Researcher: The target is SinR/xre family transcription regulator, from Bacillales.

Target sequence: MLNKRLSLLRKEHNLKQEELAKILGVARTTYGMYEQGKRNPDYETLQKIADYFNVTADYLLGRSDDPNQNEDENFDPLEELKQFMIENNMQGTDLGFYDIEKWKQLSREDIEDVKKHFEYVLHRARERNKENK

Starting binder: NPPIPVDVVFFELNRREVEELIEELKRRGIPFLIFSLEDEGEEYFFFLMFDENGIVIVAVRLIPD

The two are predicted to dock like this:
């Protein structure tokens, strides 16, 4: 799986094997063996490949079909937010999804902070309702 | 990386004013997420967006015209 995905990414970026080998700091013949499946890159080289193409190691290893999965292969910031909204009986709309990439790049820590601020907002809204009775 | 700052702003708006807010955000090219909630007979809208400093949550309680 790695050898096929590596070849695909290289071709999509219009790179020759020699050029990518130079970027990775490996001999061209060693790189050729990666794409032939005759040799696997070590961990450092695998990380360089993932970083260069902006994909996860899990995608390269065939553990995921999504090249943009983070270290936690199940972490999806928008899905986390969606689940939080469902749990709080909120309905989302498709309005305003213009910059979905910014939302997908949020860390788990960022999403937990957004959830905490939402919990505060909901609490405050419910307290104001009690006062207006 | 430090957490992205999150700010909260509260409004009470009627439905026409909510629609105007949506149209103004679109006109300015400001991307946003919007969620609605009905709770104890009250209707709320929550707008989530990025500004230059981080994330802003605009909480709106819907009021009659």
């Amino acid at each position: 799986m790695l050898n096929k995905r590596l070849s695909l990414l290289r071709k999509e970026h219009n790179l020759k094997q020699e050029e990518l080998a130079k970027i990775l700091g490996v001999a061209r013949t060693t790189y050729g063996m990666y794409e032939q499946g005759k040799r696997n890159p070590d961990y450092e080289t695998l990380q360089k490949i993932a970083d260069y193409f902006n994909v996860t190691a899990d995608y390269l290893l065939g553990r995921s079909d999504d090249p943009n999965q983070n270290e936690d292969e199940n972490f999806d910031p928008l899905e986390e937010l969606k689940q939080f909204m469902i749990e709080n009986n909120m309905q989302g709309t498709d309005l305003g999804f213009y910059d979905i990439e910014k939302w997908k790049q949020l860390s788990r820590e960022d999403i937990e902070d957004v959830k905490k601020h939402f919990e505060y907002v909901l609490h405050r809204a419910r307290e104001r309702n009690k006062e207006n009775k | 990386n430090p957490p992205i700052p999150v700010d909260v702003v509260f409004f009470e708006l009627n439905r026409r004013e909510v629609e105007e807010l949506i149209e103004e955000l679109k006109r300015r090219g400001i991307p946003f997420l919007i969620f609605s909630l009905e709770d104890e007979g009250e209707e709320y809208f929550f707008f989530l967006m990025f500004d230059e400093n981080g994330i802003v949550i605009v909480a709106v309680r819907l009021i009659p015209d």

The structures and outcomes here are model predictions, so experiments might show different effects on binding.

What happens when the binder takes F32L and F46L?

Modeller: The design ranks far lower, so the starting binder remains the incumbent. On strand 2, F32 rests against target L95 and G96, whereas leucine only grazes that loop. On strand 3, F46 lies among target M90, F118, V121 and L122, and leucine loses L122. Both sites probably benefit from a broad aromatic ring, though their effects can't be separated.

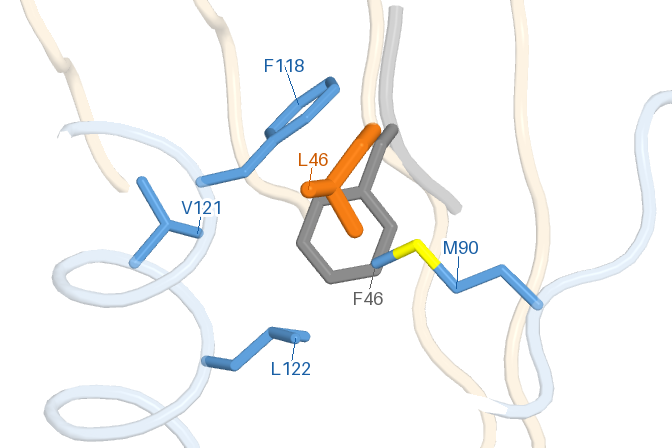
F46L beside target M90, F118, V121 and L122, with the old side chain gray, the new one orange and the target's residues blue. The close-ups each come from a single predicted structure, whose polar contacts are dashed; the discussion ignores those that don't recur across predictions.

Researcher: And I34V alone, on strand 2?

Modeller: Its rank is essentially unchanged, and it isn't kept. Valine loses isoleucine's side-chain contact with target T93 but preserves the backbone hydrogen bond to it and the contact with target L95. The extra carbon seems dispensable.

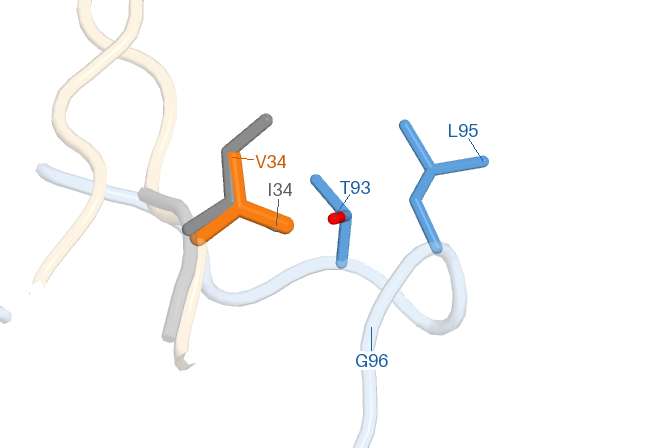
I34V with target T93, L95 and G96.

Researcher: How about P31S with F50W?

Modeller: That ranks higher and becomes the incumbent. P31, on strand 2, leans against target Y98 and D99; serine instead hydrogen-bonds to the D99 backbone. On strand 3, tryptophan retains phenylalanine's contacts with target K102, W103 and L106 and adds a backbone hydrogen bond to K102. Either mutation could help anchor this region. Elsewhere, binder D39 trades a salt bridge with target R126 for hydrogen bonding to N129.

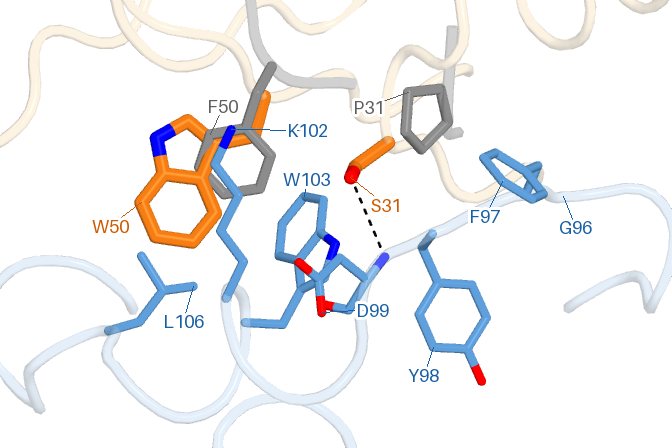
P31S and F50W near target Y98, D99, K102, W103 and L106.

Researcher: What do L33P and E40D do?

Modeller: They leave the design far lower than the incumbent. Proline keeps leucine's contact with target Y98 and adds W103, but it lacks a backbone NH and may distort strand 2. Binder E40, in a loop, only brushes target N129 and K133, and aspartate brushes just N129. Binder D39 and W50 also lose backbone hydrogen bonds to the target. Proline is my suspect, though it isn't isolated.

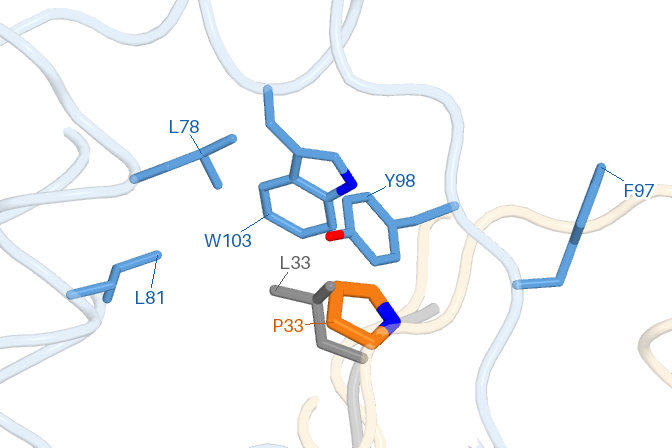
L33P among target L78, L81, F97, Y98 and W103.

Researcher: Suppose the mutations are V6Q and I57M.

Modeller: The result ranks far lower. V6, on strand 1, sits against target H117 and hydrogen-bonds to it through the backbone; glutamine loses that and merely skims target Y120. On strand 4, methionine meets target H117 and F118, as isoleucine does. Binder I4 also comes away from target D110, suggesting that the binder's N-terminal edge loosens.

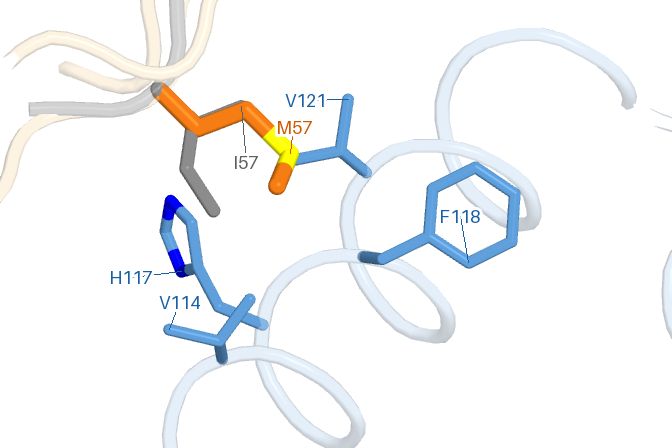
I57M facing target V114, H117, F118 and V121.

Researcher: Where does E12P with L48F land?

Modeller: Far lower than the incumbent. Proline on strand 1 removes E12's salt bridge with target R128. L48, on strand 3, fits among target L81, W103, V114 and F118, and phenylalanine exchanges L81 for M85. Binder I4 and V6 lose their hydrogen bonds to the target. The missing charge, a disturbed strand or a crowded pocket could each contribute.

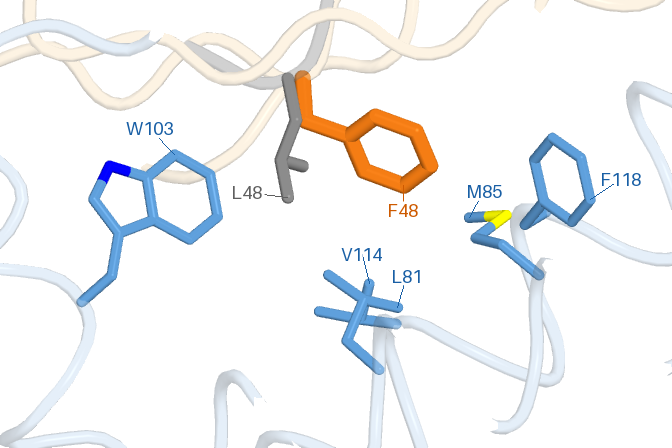
L48F among target L81, M85, W103, V114 and F118.

Researcher: What about I4R and S31L?

Modeller: This pair ranks far lower too. In the N-terminal loop, arginine replaces I4's packing and backbone hydrogen bond to target D110 with a salt bridge. Leucine touches target F97, Y98 and K102 but has no hydroxyl to preserve serine's bond to D99. Binder V6, Y44 and W50 lose hydrogen bonds as well, which the new contacts apparently can't offset.

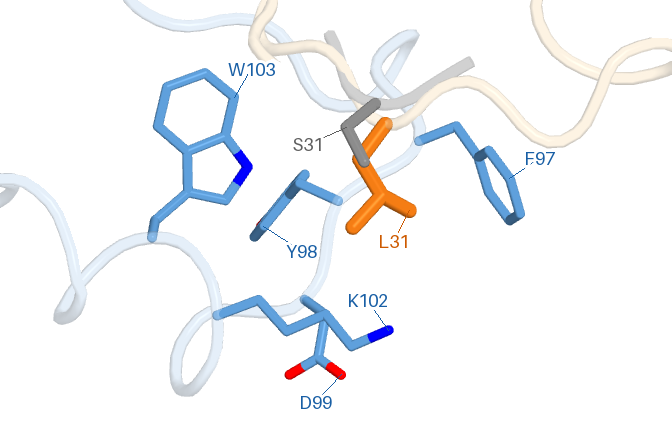
S31L near target F97, Y98, D99 and K102.

Researcher: How do I22F and I57V fare?

Modeller: The design drops far lower in rank. I22, on the binder's helix, touches target L95, while phenylalanine finds no lasting partner. Valine at 57 keeps target F118 but exchanges H117 for V121, and binder D39 loses its bonds to target N129. Both replacements are hydrophobic, so shape probably matters as well.

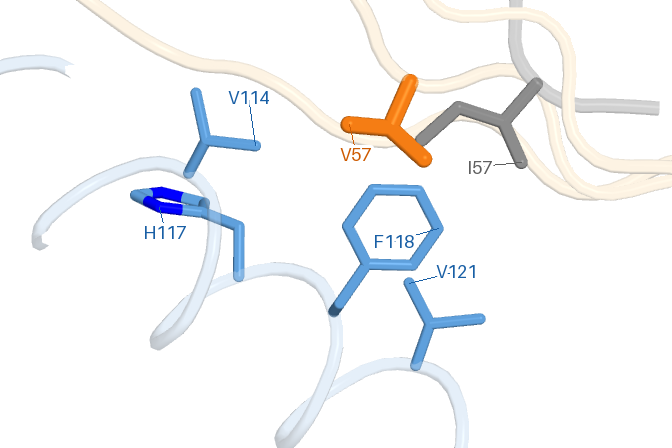
I57V opposite target V114, H117, F118 and V121.

Researcher: And K26E with G29A?

Modeller: It ranks about level, so the incumbent stays. Binder K26, on the helix, grazes target L95 and F97, and glutamate grazes only F97. Alanine in the following loop makes firmer contact with F97 than glycine, while binder W50 loses its bond to target K102. These look like peripheral positions, although opposing effects might cancel.

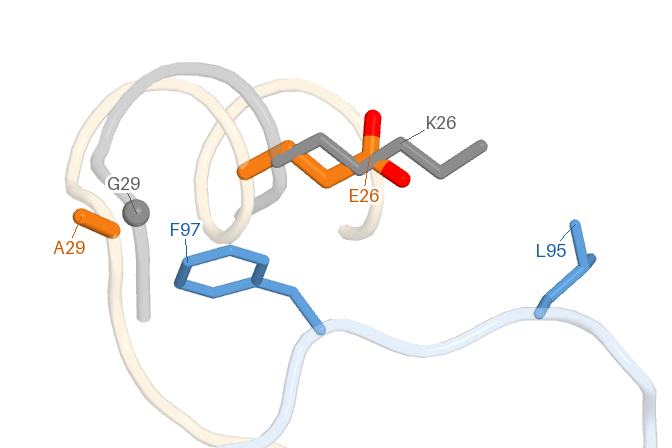
K26E and G29A beside target L95 and F97.

Researcher: What comes of V6N and I55S?

Modeller: A design that ranks far lower. In the incumbent, V6 lies against target H117, and I55, on strand 4, against target V114. The mutant can't be placed reliably on the target, so its contacts are unknown. Polar replacements plausibly remove nonpolar cover that this helix needs.

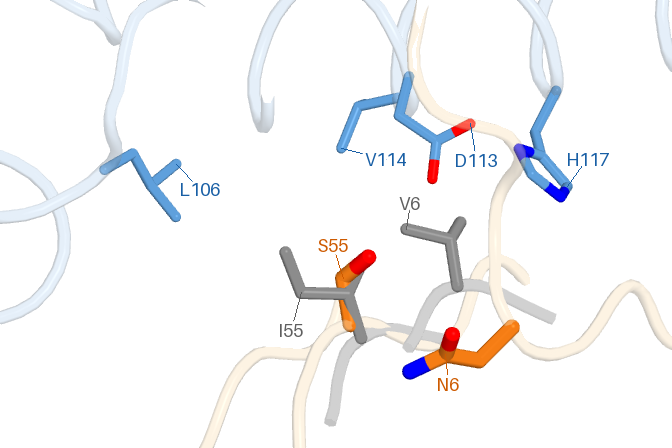
V6N and I55S, laid onto the earlier design's pose, near target L106, D113, V114 and H117.

Researcher: Take V6T and D51F.

Modeller: That ranks lower. Threonine, similar in shape to valine, still touches target H117 but loses the backbone hydrogen bond, and binder V8 loses H117 too. D51, on strand 3, only brushes target K102, and phenylalanine makes no consistent contact, so it may be adding exposed hydrophobic surface for nothing.

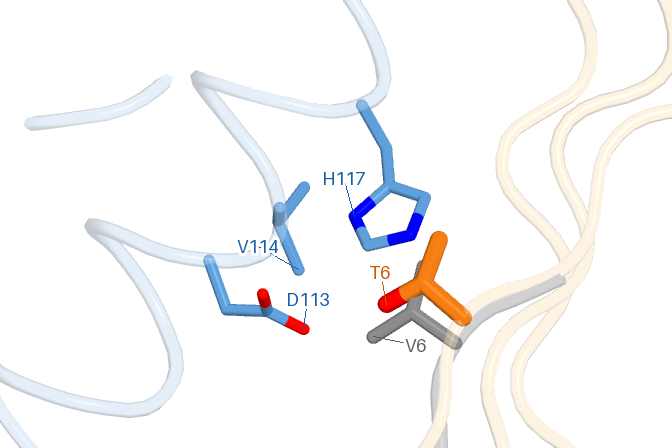
V6T near target D113, V114 and H117.

Researcher: And V6T with L48Q?

Modeller: This one ranks far lower, and its placement is too uncertain to read contacts from. Since V6T costs less alongside D51F, L48Q is the likelier source of the larger drop. It would put a polar amide where leucine meets target L81, W103, V114 and F118, a hydrophobic pocket poorly suited to it.

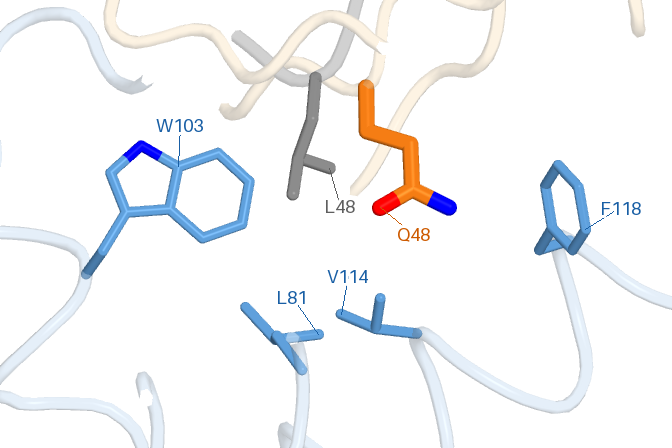
L48Q with target L81, W103, V114 and F118.

Researcher: What does L33M do by itself?

Modeller: It ranks higher and is carried forward as the incumbent. Leucine here touches target Y98, while methionine reaches L81 and W103 as well. Its longer, flexible side chain probably fills this hydrophobic recess better while still suiting the strand.

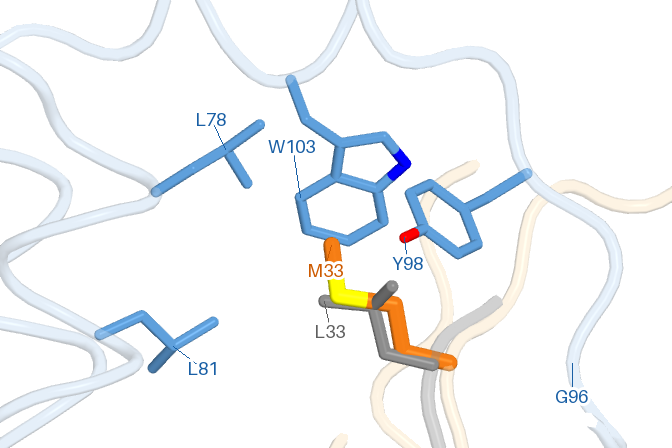
L33M among target L78, L81, Y98 and W103.

Researcher: How about I34V together with Y44W?

Modeller: The pair ranks higher, giving a new incumbent. Valine keeps the hydrogen bonding to target T93 and the contact with L95, losing G96. On strand 3, tryptophan gives up tyrosine's hydrogen bond to the target A125 backbone, but still touches A125 and bonds to N129, and now lies against R128. Broad aromatic rings suit arginine's flat, charged group. Because I34V was neutral in an earlier background, Y44W probably supplies the gain.

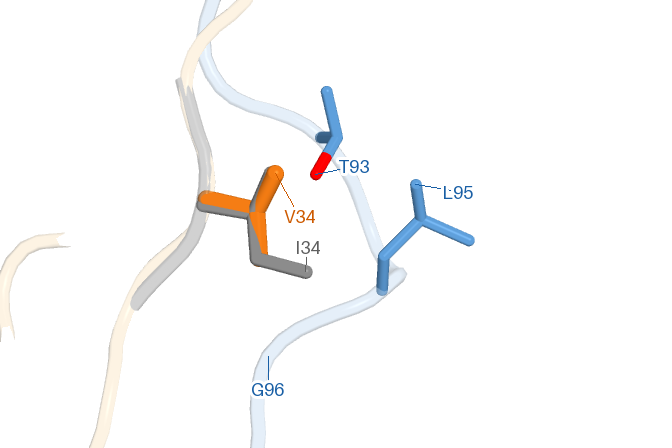
I34V beside target T93, L95 and G96.

Researcher: What happens with I22M and I57K?

Modeller: The design ranks far lower. Methionine preserves the contact with target L95. Lysine keeps target H117 and F118 and exchanges V121 for V114, bringing a charge to a largely nonpolar face, which may be costly. Binder I4 loses target D110, and binder V6 loses D113.

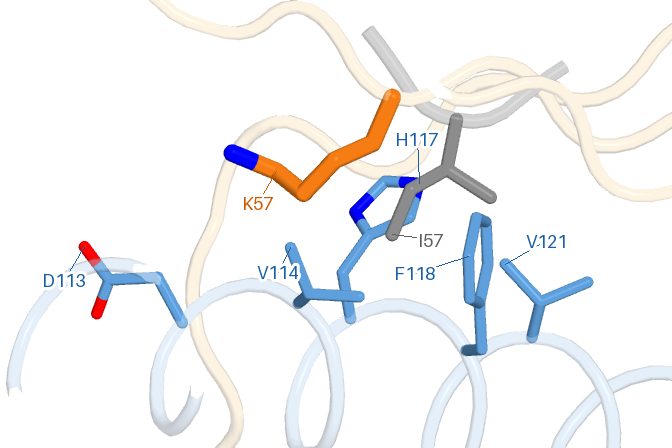
I57K against target D113, V114, H117, F118 and V121.

Researcher: And E12P with I57E?

Modeller: Again far lower. Proline forfeits the salt bridge to target R128, and glutamate keeps target H117 and F118 but loses V121. Binder I4 and V6 lose the same contacts as with lysine. Neither charge looks welcome at 57, although every replacement there comes with another mutation.

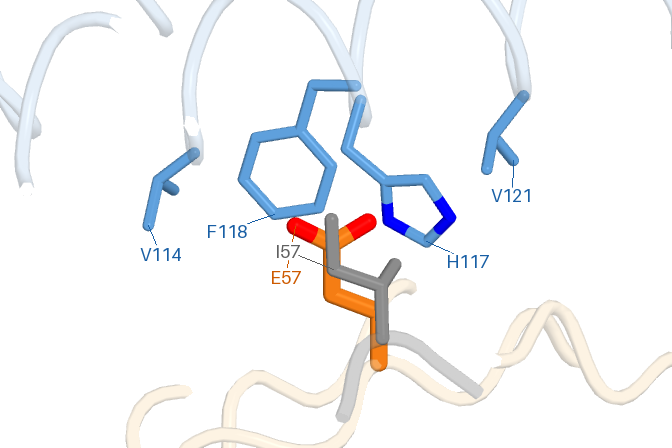
I57E beside target V114, H117, F118 and V121.

Researcher: What about E42D and I55Y?

Modeller: Together they rank far lower. E42, on strand 3, rests on target N129, which the shorter aspartate scarcely reaches. Tyrosine keeps isoleucine's contact with target V114, adds H117 and hydrogen-bonds to the D113 backbone. However, binder I4 loses target D110 and binder V6 loses D113, so the ring may displace its neighbours.

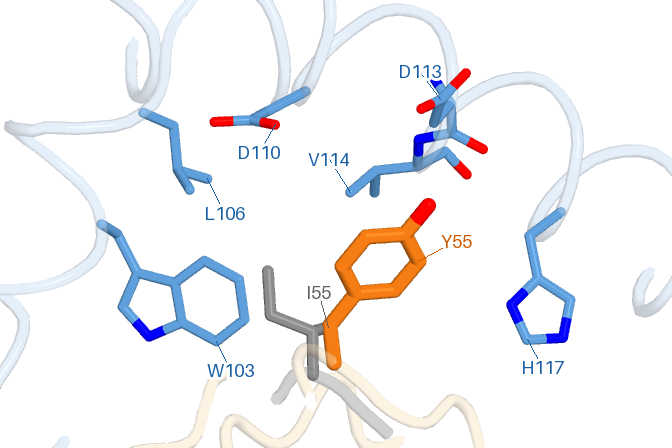
I55Y near target D110, D113, V114 and H117.

Researcher: Which design is best overall?

Modeller: The one carrying P31S, L33M, I34V, Y44W and F50W. It ranks far higher than the start, and its interface is predicted with confidence.

Final binder: NPPIPVDVVFFELNRREVEELIEELKRRGISFMVFSLEDEGEEWFFFLMWDENGIVIVAVRLIPD

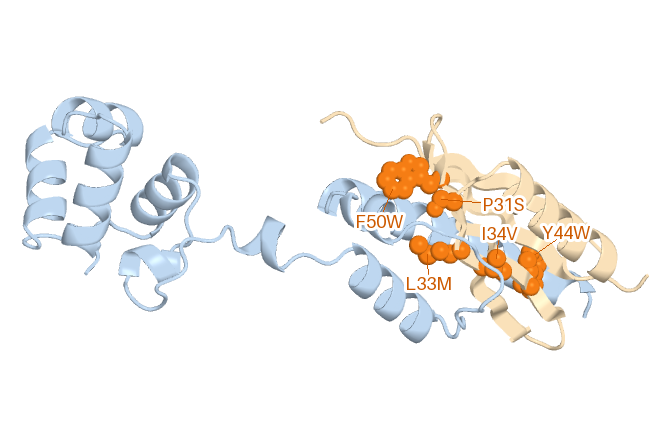
The whole final complex, with the target pale blue, the binder pale orange and side chains that differ from the start as orange spheres.

Researcher: So what does this target want from a binder?

Modeller: The predictions favor a sheet with a close-fitting hydrophobic face. Binder M33, F46 and L48 cover the patch formed by target L81, M90, W103, F118 and L122, with flexible methionine preferred at 33. Branched, nonpolar V6, I55 and I57 suit the target helix at V114, H117 and V121, while binder I4 holds D110.

Strand 2 should pair its backbone with the target loop at Q91, T93 and F97, with phenylalanine at binder position 32 and isoleucine or valine at 34. At the edges, the favored design has small, polar S31 by target D99, tryptophan at 50 by K102 and W103, and both tryptophan at 44 and acidic E12 by R128.

The predictions disfavor prolines at binder positions 12 and 33, polar or charged side chains at 6, 48, 55 and 57, and bulky rings at 22, 48 and 55. Most of that evidence comes from paired mutations, so the blame on any one position is tentative.